# Nanobody variants against a bacterial RimJ/RimL-family N-acetyltransferase

The binder covers a patch of this protein N-acetyltransferase where a helical stretch, bearing tyrosine and methionine side chains, meets loops rich in arginine and aspartate. All structures and binding effects described here are computed predictions, and none is a laboratory measurement.

Target sequence: MFQLETPQLVLRELTEEDAPLMLAVLNDADFLRNVGDRGVRTVDDARRYIVDGPMAMYRQYGFGMYRVELKDGTAIGLCGLVKRDGLDDVDIGFAFLPDFRGQGYALEAAEAVMQYAREQVALKRVVAITLPDNTPSVRLLEKIGLQPEGRITLPNDDDELLLMGWSATPTKN

Starting nanobody (VHH): QLQLVESGGGLVQAGGSMRLSCAASRNINIMLMGWHRQAPGKQRELVAKIYGESTDYADSVKGRFTISRDNTKNTVYLQMNSLKVEDTAVYYCAAKSYYGIRNYWGQGTQVTVSS

Numbering runs sequentially along each chain and follows no antibody scheme. Each round mutates the working design, the best so far, and is compared with it.

Round 1. Arg102→Gly removes a CDR3 side chain that only grazes target Asp85, Gly86 and Leu154. The predicted effect is that binding gets much stronger, and this becomes the working design. Gly102 hardly reaches the target, but its neighbours rearrange. Binder Tyr98 takes over a backbone hydrogen bond to target Arg84 from Tyr99, which leaves target Val82 and bonds to the backbones of Asp52 and Asp85. Shedding the bulky arginine may let the loop settle better.

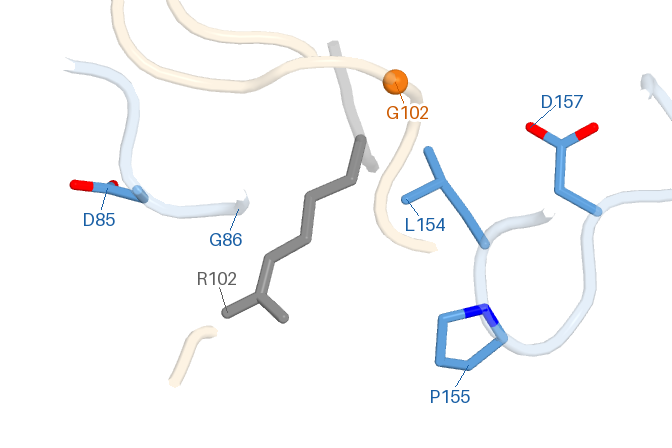
Arg102→Gly, with the old side chain in gray, the new residue in orange, and target residues including Asp85, Gly86 and Leu154 in blue. Only one of the repeated predictions is pictured each time, with dashes for its possible hydrogen bonds; the description keeps to bonds found in a majority of the models.

Round 2. Tyr98→Met replaces a CDR3 ring that lies against target Tyr49, Gly53, Pro54 and Met57. The sequence containing it is predicted to bind more loosely and is set aside. Met98 touches target Arg38 and Tyr49 but misses the rest of that patch, suggesting that a flexible chain covers the helix less well than a ring.

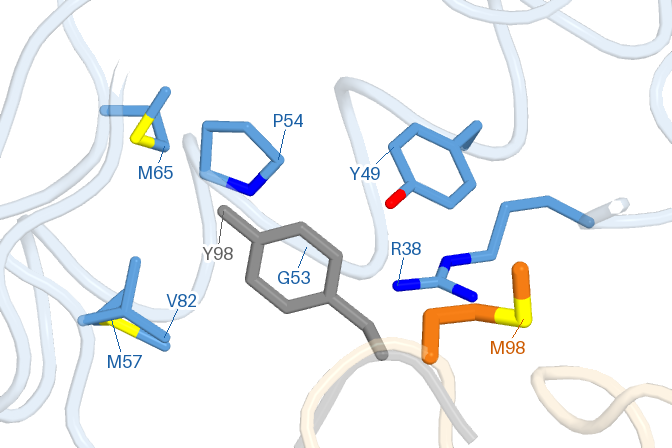
Tyr98→Met beside target Arg38, Tyr49, Gly53, Pro54 and Met57.

Round 3. Gly100→Ser alters a CDR3 residue in faint contact with target Arg84. The computed result is tighter binding, so Ser100 is kept. The serine makes the same faint contact, which leaves the gain unexplained.

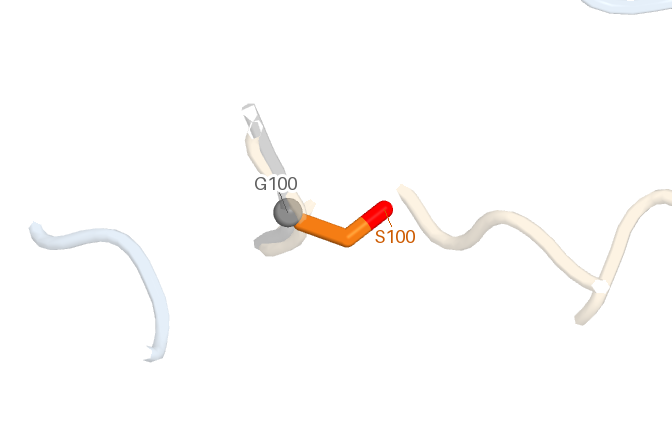
Gly100→Ser, with no target residue near enough to draw.

Round 4. Asn29→Asp puts a charge at a CDR1 position with no lasting target contact. Set against the working design, the variant is modelled as a roughly equivalent binder, and Asn29 stays. The aspartate also finds no partner, which probably explains the indifference.

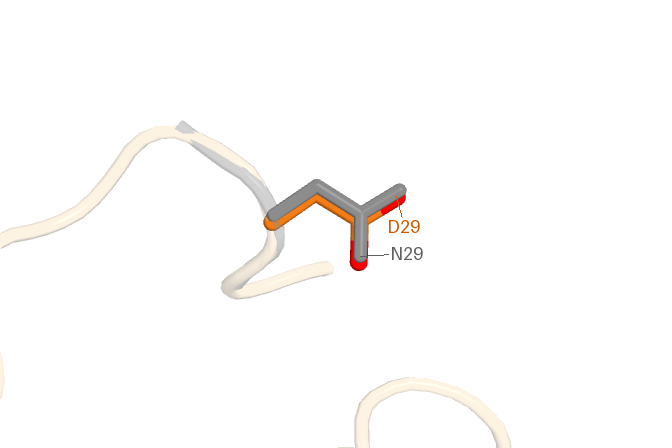
Asn29→Asp, with no target residue within drawing range.

Round 5. Tyr51→Gly + Ser100→Arg + Ile101→Val + Gly102→Phe spans CDR2 and CDR3. Tyr51 rests on target Gly39, Val40, Asp45 and Tyr49, and Ile101 on target Arg84, Leu87 and Leu154, while the other two make only light contact. Against the target, the variant is predicted to perform far worse than the working design and is dropped. It cannot be placed reliably, so its contacts are unknown. Losing the Tyr51 ring is a plausible cause, but the four mutations cannot be separated.

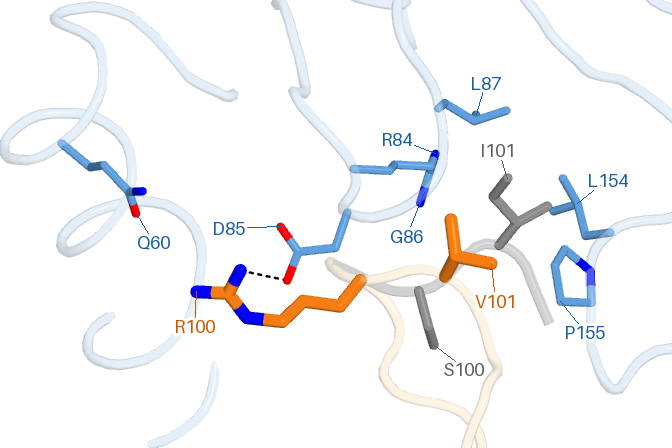
Ile101→Val + Ser100→Arg near target Arg84, Asp85, Leu87 and Leu154.

Round 6. Asn29→Asp + Ile30→Arg + Leu32→Pro + Lys96→Arg changes CDR1 and the base of CDR3. Asn29 has no steady partner, Ile30 touches target Asp52, and Leu32 and Lys96 sit by target Arg38. The predicted effect is much weaker binding, and the working design stands. Yet Arg30 gains a salt bridge to target Asp52, Arg96 bonds to the backbone of target Val35, and Pro32 still touches Arg38. Proline may distort the binder's backbone, or Arg96 may press its charge too close to target Arg38, but neither is tested alone.

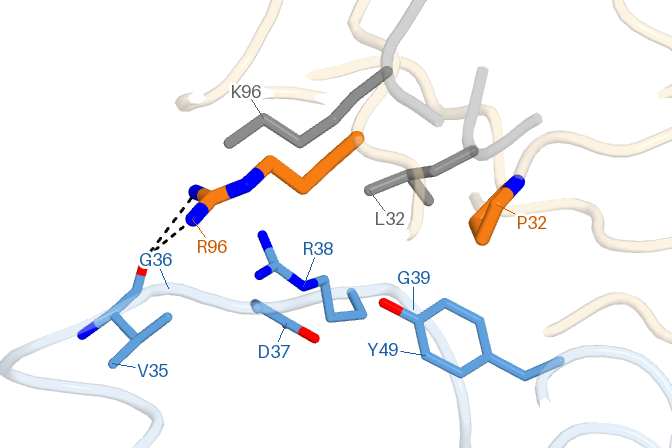
Lys96→Arg + Leu32→Pro around target Val35, Asp37, Arg38 and Gly39.

Round 7. Gly52→Ser adds a side chain where CDR2 skims target Asp45 and Arg48. The sequence containing it is expected to bind about as tightly as before, so Gly52 remains. Ser52 leans on target Arg48, a contact apparently too modest to matter.

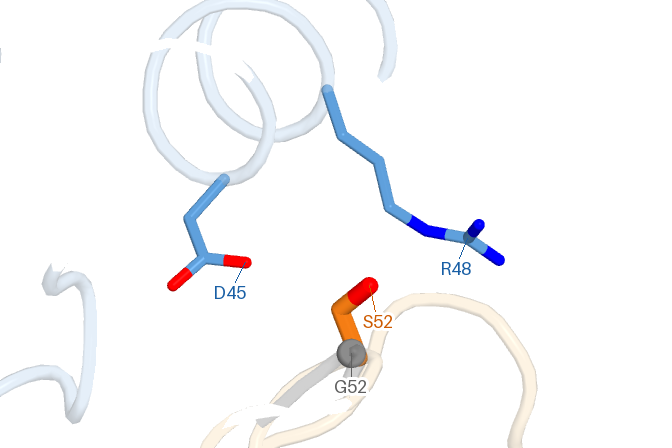
Gly52→Ser next to target Asp45 and Arg48.

Round 8. The mutations are Ile30→Ser + Met31→Phe + Ser97→Asp + Tyr99→Arg. Ile30 touches target Asp52, and Met31 and Ser97 have no steady partners. Tyr99 lies on target Met57 and bonds to the backbones of Asp52 and Asp85. The computed result is tighter binding, and all four enter the working design. Arg99 keeps the Met57 and Asp85 contacts and adds a hydrogen bond to target Gln60, while binder Tyr98 now reaches target Val82. Ser30 still touches Asp52, Phe31 stays off the target, and Asp97 sits near the like charge of target Asp85. CDR3 may fit better overall, but no single mutation can take the credit.

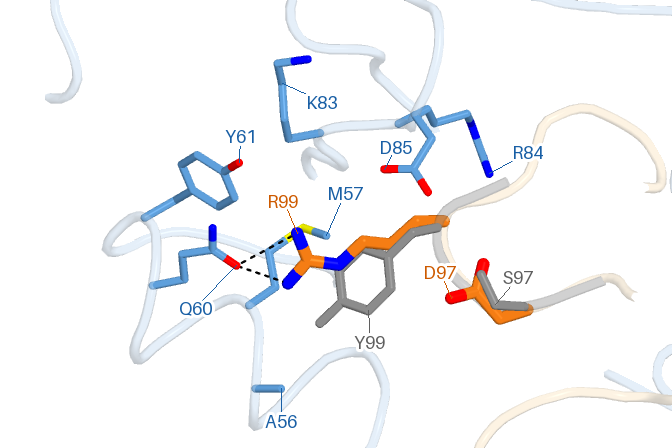
Tyr99→Arg + Ser97→Asp with target Met57, Gln60, Arg84 and Asp85.

Round 9. Lys96→Tyr + Asp97→Ser + Arg99→Tyr + Gly102→Arg reworks CDR3. Lys96 and Asp97 lie near like charges, target Arg38 and Asp85 respectively. Arg99 engages target Met57, Gln60 and Asp85, and Gly102 grazes target Leu154. The variant is predicted to perform worse than the working design and is not kept. The binder shifts, with Tyr96 against target Arg38 and Arg102 forming salt bridges to target Asp157 and Asp159. The Gln60 bond disappears, as does the bridge from binder Lys49 to target Asp37. The new contacts seem not to repay those lost.

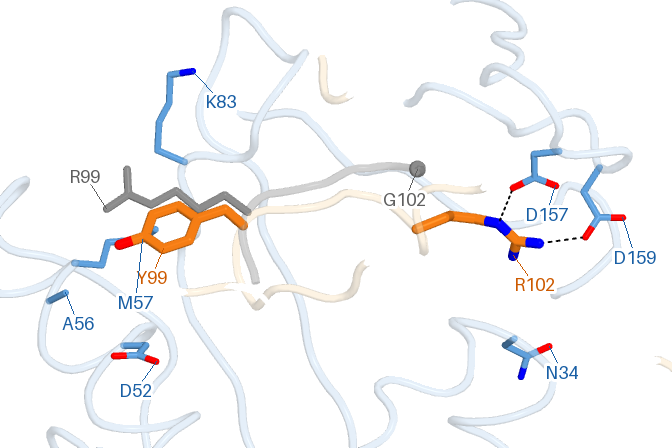
Arg99→Tyr + Gly102→Arg with target Asp52, Met57, Asp157 and Asp159.

Round 10. Ser54→His replaces a CDR2 residue that touches target Arg41 and hydrogen-bonds to Asp45. Set against the working design, the variant is modelled as a far weaker binder, and Ser54 stays. His54 still meets Arg41 but loses the Asp45 bond. A small hydroxyl probably suits that carboxylate in a way the larger ring cannot.

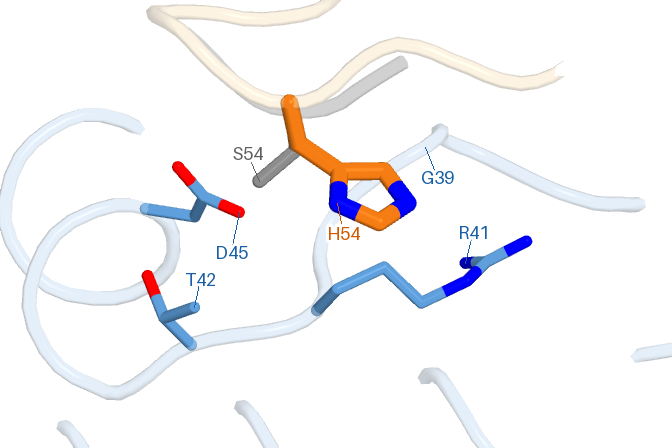
Ser54→His beside target Arg41, Thr42 and Asp45.

Round 11. Leu32→Tyr enlarges a CDR1 side chain resting on target Arg38. The expected effect is weaker binding, so Leu32 is retained. Tyr32 keeps that contact and adds a hydrogen bond to Arg38, so the contacts do not explain the loss.

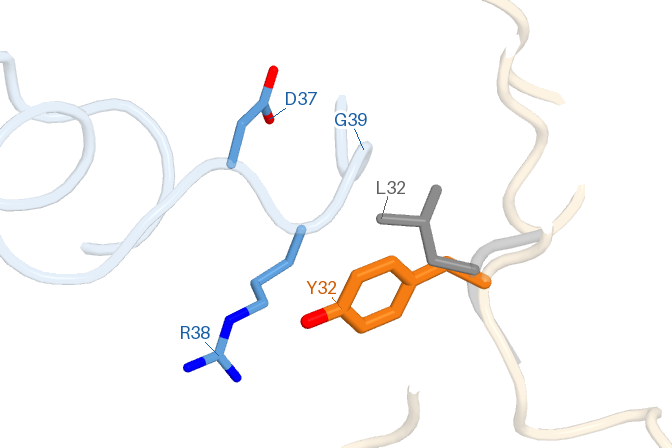
Leu32→Tyr by target Asp37, Arg38 and Gly39.

Round 12. Arg99→Glu reverses the charge of a residue touching target Met57, Gln60 and Asp85. The sequence containing it is predicted to bind with about unchanged tightness, and Arg99 stays. Glu99 loses the Gln60 bond and brings its charge near Asp85, yet keeps the Met57 contact and the backbone bond to Asp85. Those retained contacts appear to matter more than charge.

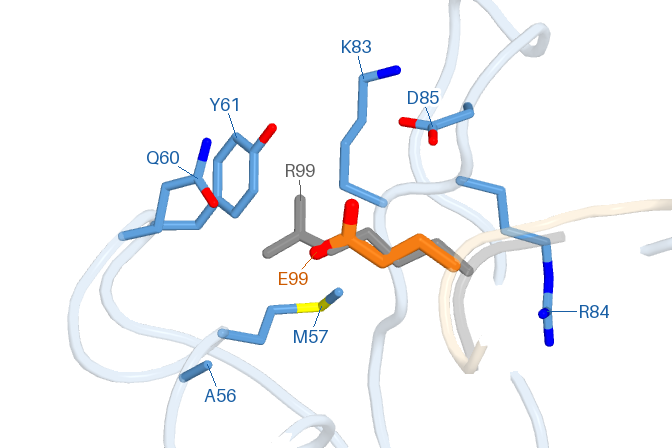
Arg99→Glu among target Met57, Gln60, Lys83 and Asp85.

Round 13. Tyr51→Glu replaces the CDR2 ring that spans target Gly39, Val40, Asp45, Arg48 and Tyr49 and bonds to the Tyr49 backbone. The computed result is much weaker binding, and the mutation is dropped. Glu51 forms a salt bridge with target Arg48 but gives up most of the packing and sits near Asp45. Binder Ser54 and Asp56 also lose their links to target Asp45 and Arg41. The tyrosine probably anchors the surrounding CDR2 contacts.

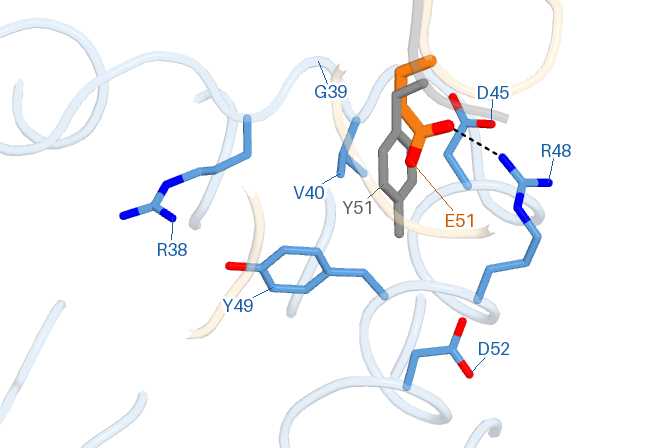
Tyr51→Glu facing target Gly39, Val40, Asp45, Arg48 and Tyr49.

Round 14. Tyr98→Ile puts a branched side chain where the ring covers target Tyr49, Gly53, Pro54, Met57 and Val82. Set against the working design, the variant is a weaker predicted binder and is set aside. Ile98 keeps the backbone bond to target Arg84 but no longer reaches Pro54, Met57 or Val82. As with methionine, hydrophobicity alone seems insufficient.

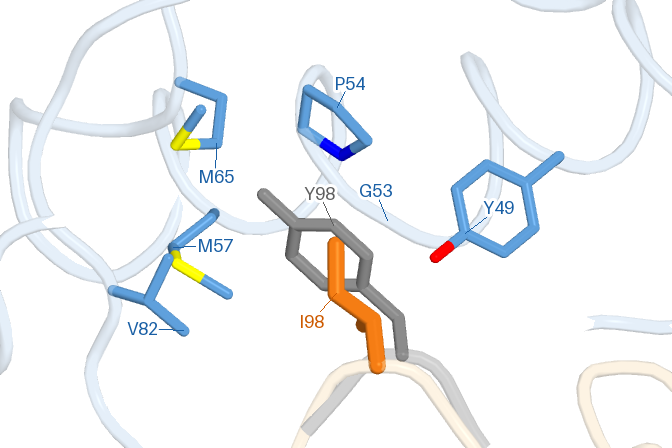
Tyr98→Ile with target Tyr49, Gly53, Pro54, Met57 and Val82.

Round 15. Tyr98→Phe removes only the hydroxyl from the ring on that same patch. Against the target, the variant is expected to perform on par with the working design, which keeps Tyr98. Phe98 preserves the tyrosine's contacts, suggesting that the ring does the work.

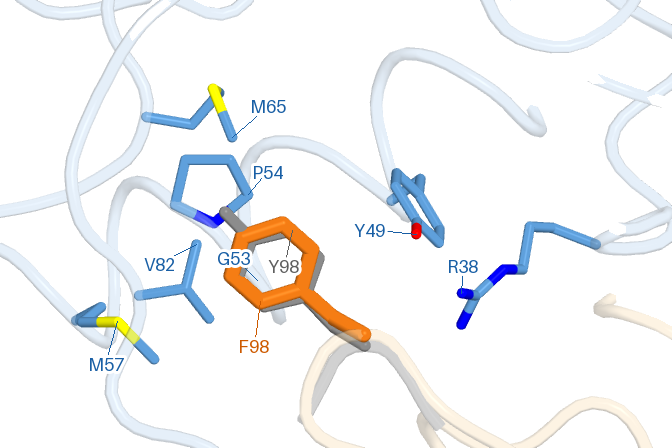
Tyr98→Phe amid target Tyr49, Pro54, Met57, Met65 and Val82.

Round 16. Ser30→His + Lys49→His + Tyr98→Leu + Asn103→Leu involves all three CDRs. Ser30 touches target Asp52, Lys49 pairs with target Asp37, Tyr98 covers the helical patch, and Asn103 has no steady partner. The modelled effect is much weaker binding, and none is carried forward. No dependable binding arrangement emerges. Losing the ring at 98 and the salt bridge may both contribute, though their shares are unknown.

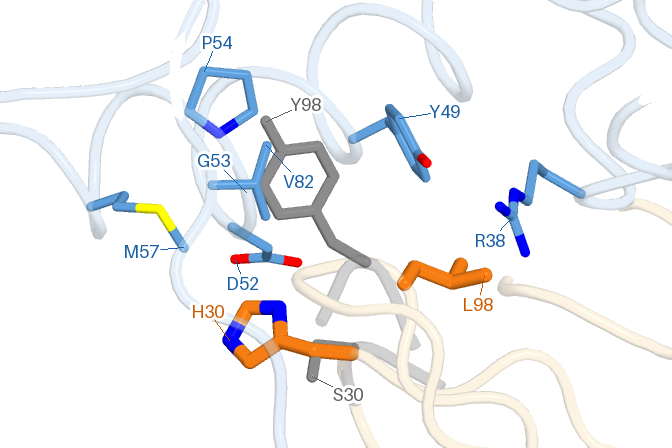
Tyr98→Leu + Ser30→His, laid onto the working design's pose, with target Tyr49, Asp52, Met57 and Val82.

The best design overall comes from round 8 and is predicted to bind far better than the start. It carries Ile30→Ser + Met31→Phe + Ser97→Asp + Tyr99→Arg + Gly100→Ser + Arg102→Gly, and its interface is modelled with confidence.

Final nanobody: QLQLVESGGGLVQAGGSMRLSCAASRNINSFLMGWHRQAPGKQRELVAKIYGESTDYADSVKGRFTISRDNTKNTVYLQMNSLKVEDTAVYYCAAKDYRSIGNYWGQGTQVTVSS

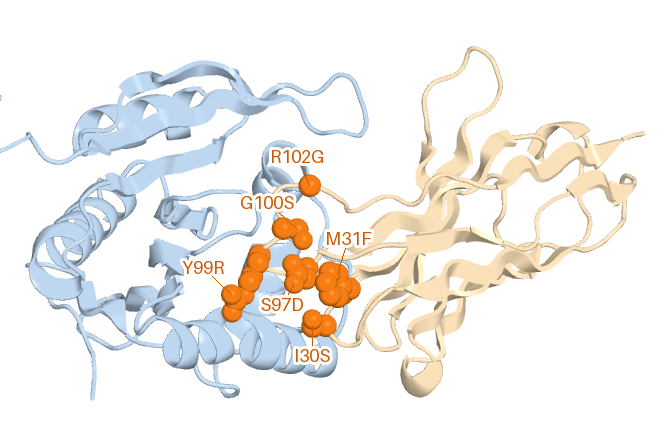
The whole final complex, with the target in pale blue, the binder in pale orange, and side chains that differ from the start as orange spheres.

For this target, the predictions favor two aromatic anchors on the binder. Tyr51 lies across target Gly39, Val40 and the adjoining helix, and tyrosine or phenylalanine at 98 covers target Tyr49, Gly53, Pro54, Met57 and Val82. Around these, they favor a small hydroxyl at binder position 54 for target Asp45, leucine over tyrosine at 32 against target Arg38, serine at 100 and glycine at 102. The best design also retains salt bridges from binder Lys49 and Asp56 to target Asp37 and Arg41, and binder Ile101 against target Leu87 and Leu154, though none of these is probed alone. Binder position 99 accepts either charge, and 29 and 52 tolerate the small changes tried.

The predictions argue against non-aromatic replacements at either anchor, bulky residues at 54 or 102, and trading established contacts for a new salt bridge or hydrogen bond.